Student: The target is an addiction module antitoxin from Pseudomonadota. Its sequence is: MTRVSKEFIHEGRYCAEVQVELIEDDTAWSPYLSPAEVRKLECAREALRRGDLTEAAKYGRVFELMPVAAE

The binder is an antibody Fv, numbered sequentially along its heavy (HC) and light (LC) chains. It starts as: VH: EVQLVQSGAEVKKPGESLKISCKGSGYLFAAYATAWVRQMPGKGLEWMGMISPFLNQIRYSPSFQGQVTISADKSITTAYLQWSSLKASDTAMYYCARFGPYPYPAFQYWGQGTLVTVSS VL: DIVMTQTPLSSPVTLGQPASISCRSSQSVVSSDGDDYLSWLQQRPGQPPRLLIYKASNRASGVPDRFSGSGAGTDFTLKISRVEAEDVGVYYCMQSLQAPVTFGGGTKVEIK

A model of the two together, with the target as the first chain:
């Protein structure tokens, strides 16, 4: 059984909102991320780190963080 | 490369507080569970608990529930183990270790250890 | 709690000869996916533990093939086919099916 969650990855001036599936099973560690979902998050993080926003956007919504104005 | 680097050795007196740290690097820290393991002098290994930051989960061994606090700061990729009032019986080596992910339901990476000595 | 019992407590071995370490759990460590959540760790003198084997029989990355794990359910074995000087240390079995994670008492391997 799986449950959807959103995780927020922040690298430098960029953030990505990535949807992941959590696995709910009979282990004491439930819920948890599958290796595929962890890899998805890692790929998004690496894309943000190198500034590859096109690649990062394949994993979810990407935001540029801007200072709150005018100081 | 995956690394877990722990804070340095501590010498404390009973009743003092202490917070030791474990900084993870080379991986997406918040996506993995980080555990704390105690090894008393000349003894085996004891799992104290672990924290999974993205999941907002902290799990304690019943033997350590209420005795320590496990926490993490995702912004600096650091897990913490904390005592509010140390006892002489807290003298031990403390390791952090990264748990998982599946299919590795085990501790693949370990910190170098933090020796805590509590004496009058 | 799942109790992990290791034998022997000490295993002095001649260089180049095999070593065998036994671990028994007080209850099954098999999950619903059919895997045994049993691991073996090596702790060399003065060092942190190192993962050798996970899921009963899988070697962790960088672990020499002279290390092998076997068993299922409640009875598990770690074998070192030819003991080398660098294999001196304490070996622990560990279950991670249930919290709390529990370890065996350890087996000291040393060269005689």

Where does it sit?

Tutor: On a target loop around W29, a helix carrying V38, L41, E42 and R45, and strands bearing E7 and L22. Every structure and outcome here is computed, and none is measured.

Student: The first trial is HC Y27D. The tyrosine grazes target E42 and R45. Where does the variant stand against the starting design?

Tutor: Behind it in predicted binding, so the start remains the incumbent. The variant cannot be placed reliably, so contacts offer no explanation.

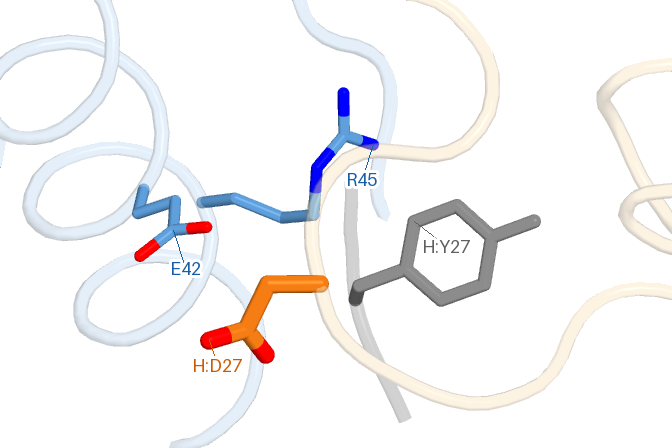
HC Y27D near target E42 and R45, with the old side chain gray, the new one orange and target residues blue. Dashes in these pictures mark polar contacts in a single prediction; the text counts only contacts that most of the models share.

Student: LC Y37 rests against target T27. Can I order LC Y37H without losing binding?

Tutor: Yes, binding is predicted to improve, and the edit is kept. Histidine makes no stable target contact here, HC Y102 moves from target P35 to W29, and LC L97 loses a backbone hydrogen bond to target A28. The benefit may be indirect.

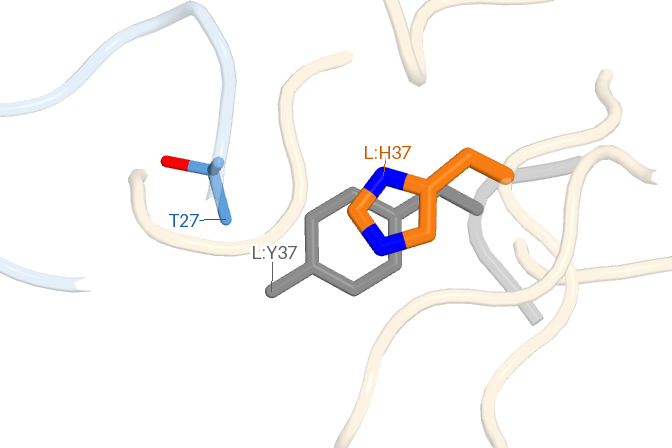
LC Y37H beside target T27.

Student: HC F54 touches target E7 and L41, and LC A99 touches target W29, while HC S52 and LC D33 lack stable contacts. With HC S52F, HC F54L, LC D33H and LC A99L together, would the binder hold more firmly?

Tutor: Yes, more firmly by prediction, and all four carry forward. The pose shifts. HC F52 brushes target P31 and Y32, HC L54 keeps target E7, and LC L99 meets target A28. LC H33 hydrogen-bonds to target D25 and Y32. Removing an acid near that acidic loop may help, but no single edit can be credited.

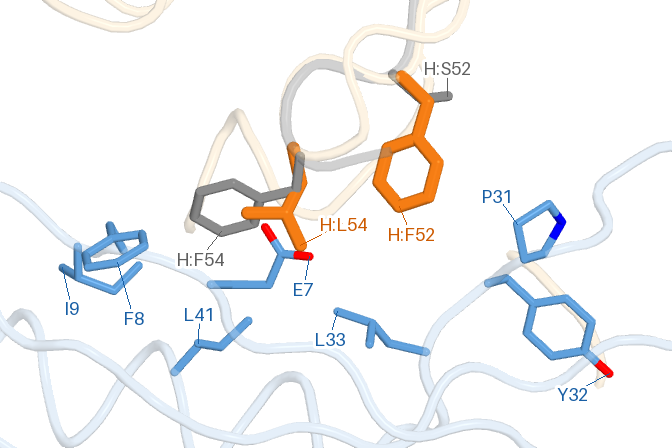
HC F54L and S52F with target E7, P31, Y32 and L41.

Student: Next come HC L54Q, HC F107I, LC S31D and LC H37L. On the target, HC L54 contacts E7 and LC H37 now contacts T27, while HC F107 grazes W29 and LC S31 grazes D26 and T27. Where does this variant stand?

Tutor: Far behind the incumbent in predicted binding. HC Q54 hydrogen-bonds to target E7, but the other three have no lasting contact, and LC H33 loses its bond to target D25. A looser grip on the loop may be responsible.

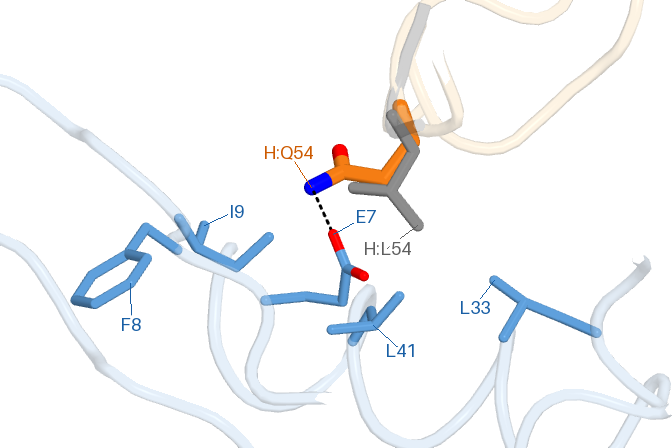
HC L54Q with target E7, L33 and L41.

Student: HC Y27 now only brushes target R45. Can I safely order HC Y27M?

Tutor: No, predicted binding drops sharply. Methionine grazes target E42, and HC A106 gains contact with target W29, which doesn't explain the loss.

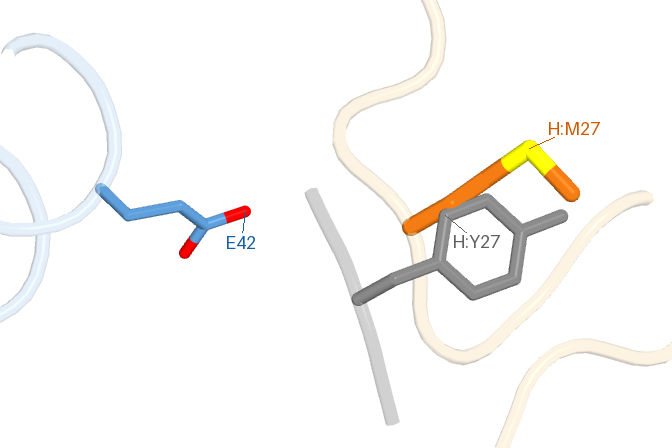
HC Y27M near target E42.

Student: HC L28 lies against target L41, E42 and R45. Would HC L28K give a firmer hold?

Tutor: No, a much weaker one is predicted. Lysine still touches target L41 and E42 and forms a salt bridge with target E7, but its charge sits near target R45. Repulsion plausibly outweighs the bridge.

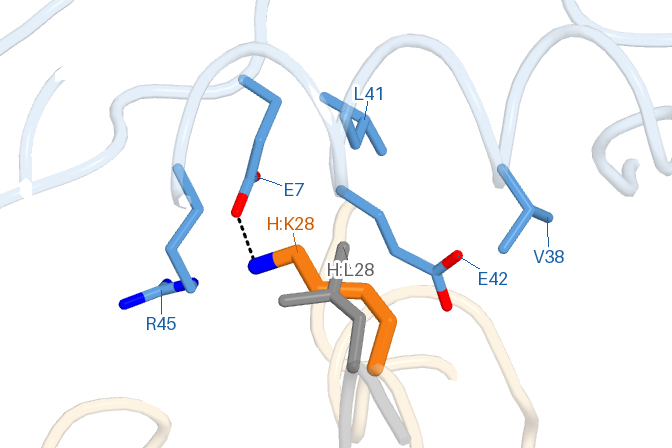
HC L28K with target E7, L41, E42 and R45.

Student: HC Y32 leans on target V38. How does HC Y32W compare with the incumbent?

Tutor: About level in predicted binding, so tyrosine stays. Tryptophan also covers target V38, and gains and losses elsewhere may cancel.

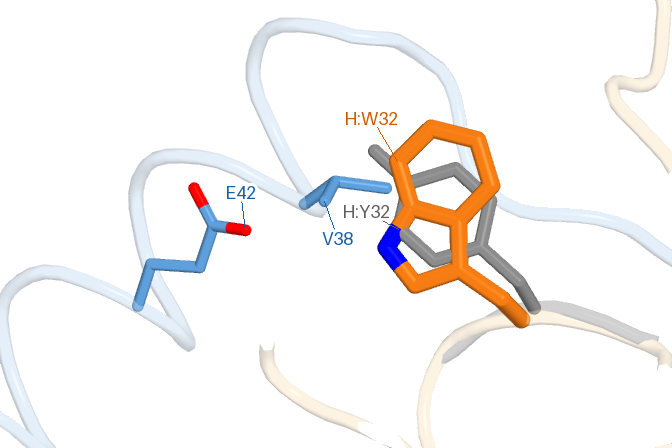
HC Y32W with target V38 and E42.

Student: Can I order HC Y27D on this incumbent, where the tyrosine skims target R45, without worrying?

Tutor: No, expect binding to fall steeply. Aspartate finds no stable contact, and HC Y32 loses target V38. Since methionine also fares poorly, the tyrosine ring may support the shape of its own loop.

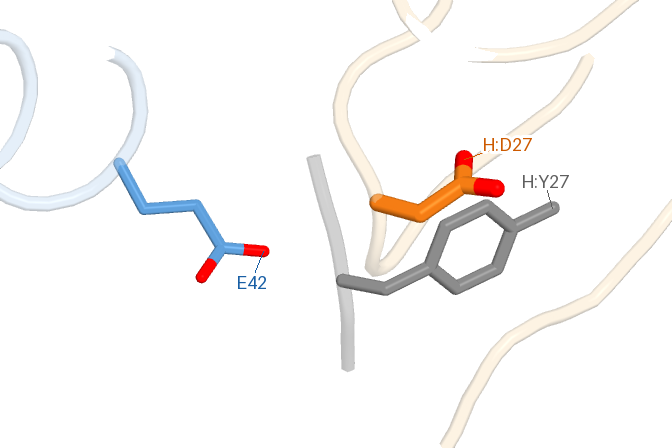
HC Y27D near target E42.

Student: HC L54 sits against target E7. Would HC L54W hold the target more tightly?

Tutor: No, far less tightly in the prediction. Yet tryptophan hydrogen-bonds to target S5 and touches target E7, V20, L33 and L41. LC S96 loses its packing against target W29, so the bulk may disturb the fit elsewhere.

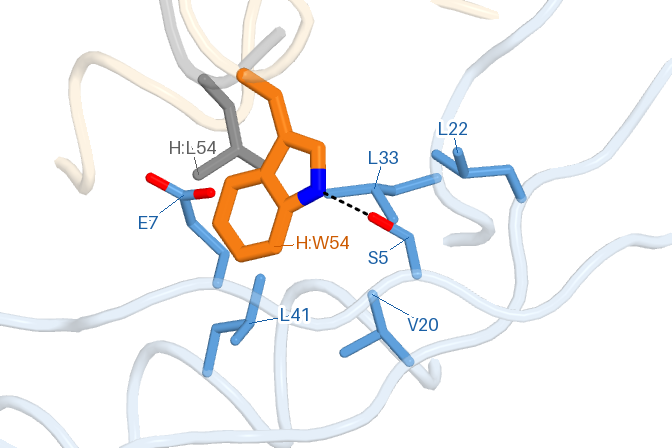
HC L54W among target S5, E7, V20, L33 and L41.

Student: And where does HC L54N stand, replacing that same leucine against target E7?

Tutor: Far behind in predicted binding, with no trustworthy pose to interpret. Taken with the other replacements, it suggests this position prefers a medium-sized nonpolar side chain.

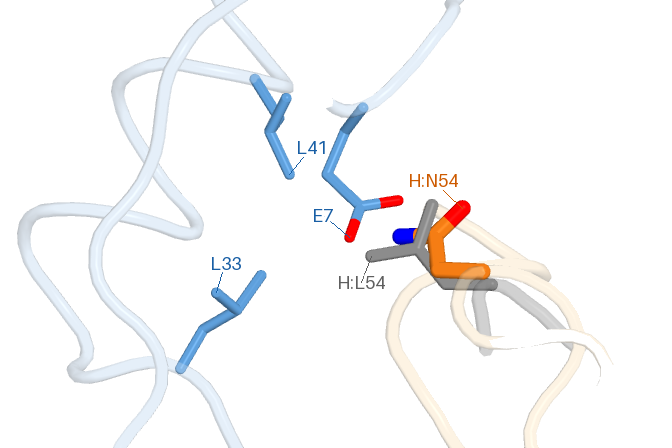
HC L54N with target E7, L33 and L41.

Student: Can I order HC L28I without losing binding? That leucine contacts target L41, E42 and R45.

Tutor: Yes, binding is expected to improve, and this becomes the incumbent. Isoleucine keeps those partners, HC F52 gains packing against target L22 and Y32, and framework residue HC K74 forms a salt bridge with target E7. Branching nearer the backbone may seat the binder better.

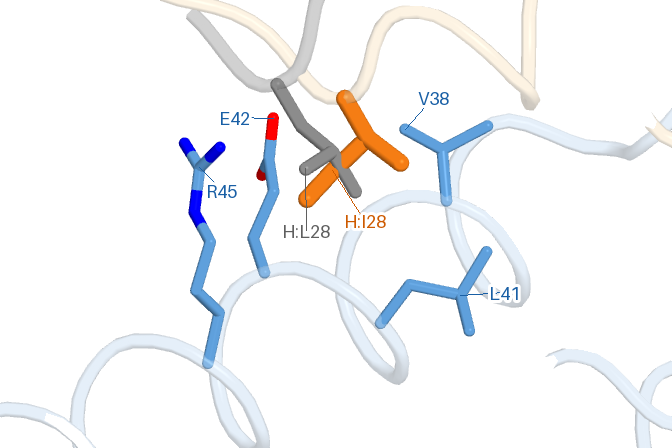
HC L28I against target V38, L41, E42 and R45.

Student: HC F52 now touches target L22, W29 and Y32. Would HC F52W strengthen the hold?

Tutor: No, the modelled hold weakens. Tryptophan adds target P31 and L33 to those contacts, but HC L55 loses target P31. The larger ring may crowd its neighbor.

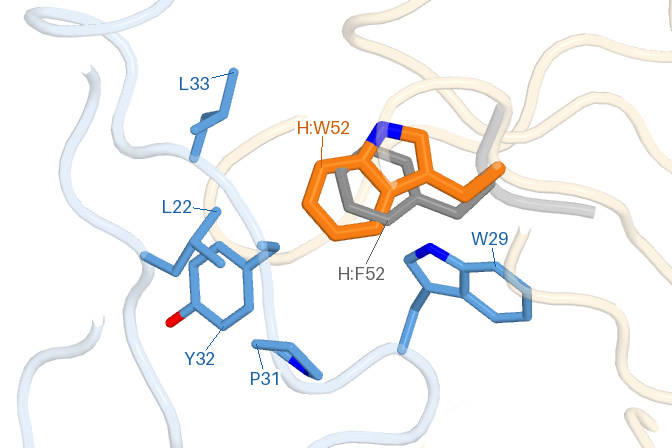
HC F52W among target L22, W29, P31, Y32 and L33.

Student: HC F99 rests on target W29. Where does HC F99P stand?

Tutor: Ahead in predicted binding, so it is carried forward. Proline still meets target W29. Packing is gained at target D25, P31 and P35, while some is lost at target W29 and Y32. Proline's rigidity may favor a useful shape in the binder's loop.

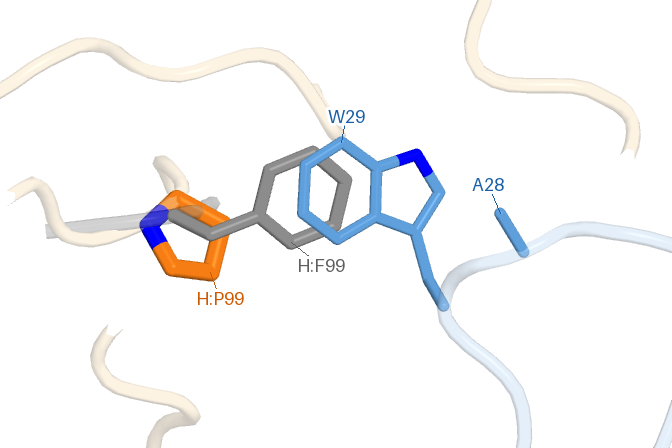
HC F99P with target A28 and W29.

Student: HC Q57 lightly touches target S30 and P31. Is HC Q57H safe to order?

Tutor: Yes, predicted binding holds about steady, though the incumbent stays. Histidine brushes the same residues, suggesting a peripheral position.

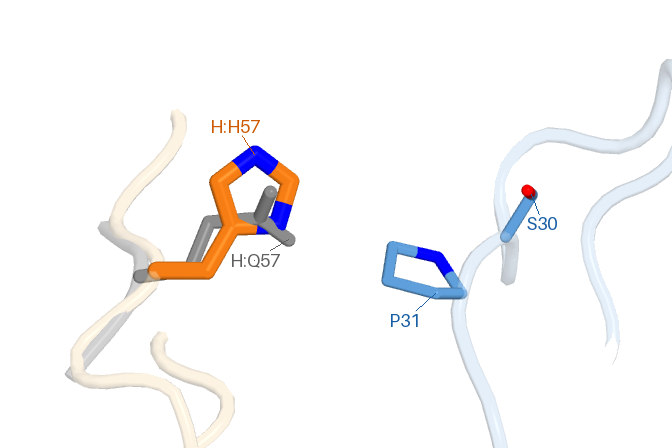
HC Q57H near target S30 and P31.

Student: On the target, LC S32 hydrogen-bonds to D26, LC H37 touches T27, LC S96 bonds to A28 and W29, and LC V101 grazes A28. Would LC S32D, H37E, S96R and V101T together hold more firmly?

Tutor: No, less firmly by prediction. LC D32 loses its bonds and faces the like charge of target D26, and LC E37 loses target T27. LC R96 keeps target W29 but not A28, and LC T101 skims target W29. Repulsion may contribute, though the edits are not separated.

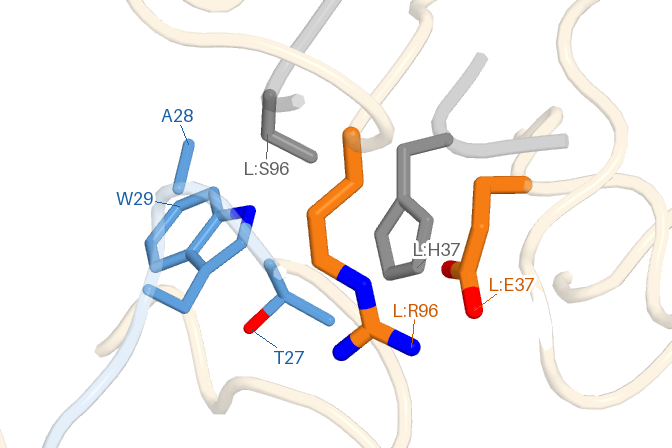
LC S96R and H37E with target T27, A28 and W29.

Student: What about HC I28T, HC A31I, HC P105D and LC H33K? On the target, HC I28 contacts L41, E42 and R45, HC A31 grazes L33, V38 and L41, HC P105 holds W29, and LC H33 bonds to D25. Where does this set stand?

Tutor: Far behind in predicted binding. HC T28 hydrogen-bonds to target E42 and R45 but leaves L41, HC I31 meets target L33 and L41, and HC D105 retains target W29. LC K33 loses target D25, and HC K74 loses its salt bridge. These losses may outweigh the new bonds, but no one edit can be blamed.

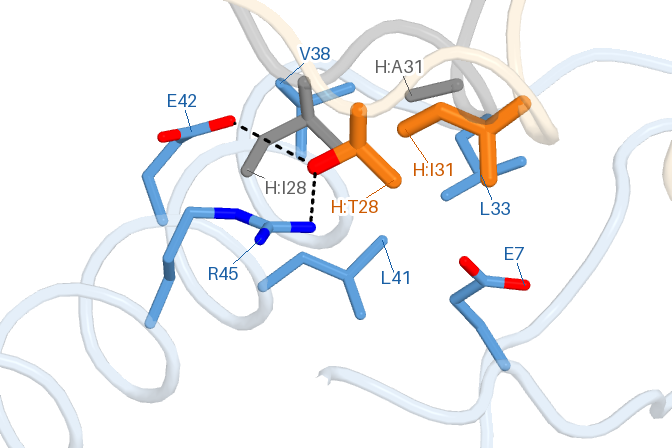
HC I28T and A31I with target E7, L33, L41, E42 and R45.

Student: Which design is best overall?

Tutor: The one with HC L28I, S52F, F54L and F99P plus LC D33H, Y37H and A99L. It is predicted to bind far better than the start, with a confidently modelled interface. Its sequence is: VH: EVQLVQSGAEVKKPGESLKISCKGSGYIFAAYATAWVRQMPGKGLEWMGMIFPLLNQIRYSPSFQGQVTISADKSITTAYLQWSSLKASDTAMYYCARPGPYPYPAFQYWGQGTLVTVSS VL: DIVMTQTPLSSPVTLGQPASISCRSSQSVVSSHGDDHLSWLQQRPGQPPRLLIYKASNRASGVPDRFSGSGAGTDFTLKISRVEAEDVGVYYCMQSLQLPVTFGGGTKVEIK

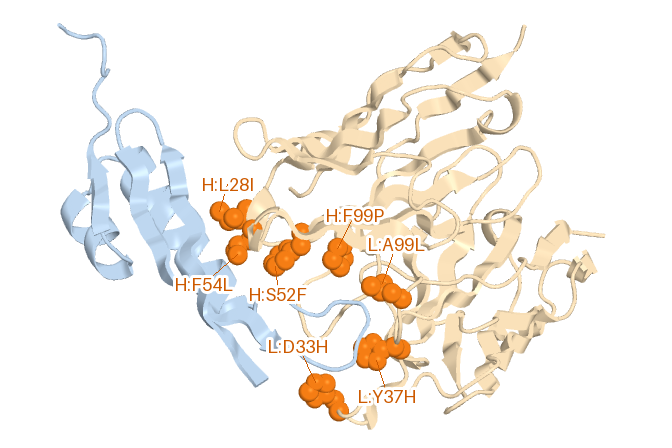
The final complex, with the target pale blue, the binder pale orange and side chains that differ from the start as orange spheres.

Student: What does this target want from a binder?

Tutor: The predictions favor enclosing target W29 with nonpolar rings at HC P99, P105 and F107, supported by a hydrogen bond from LC S96. Target D25 and D26 take hydrogen bonds from LC H33 and S32, while LC H37 and L99 cover target T27 and A28.

On the helix, they favor isoleucine at HC 28 and an aromatic ring at HC 32. Toward the strands, they favor phenylalanine at HC 52 and leucine at HC 54, with HC K74 pairing with target E7.

They argue against replacing HC Y27, despite its slight contact, and against lysine at HC 28, asparagine at HC 54 and, less certainly, added acids near target D26. Tryptophan at HC 52 or 54 is also disfavored: it touches more of the target, yet predicted binding falls.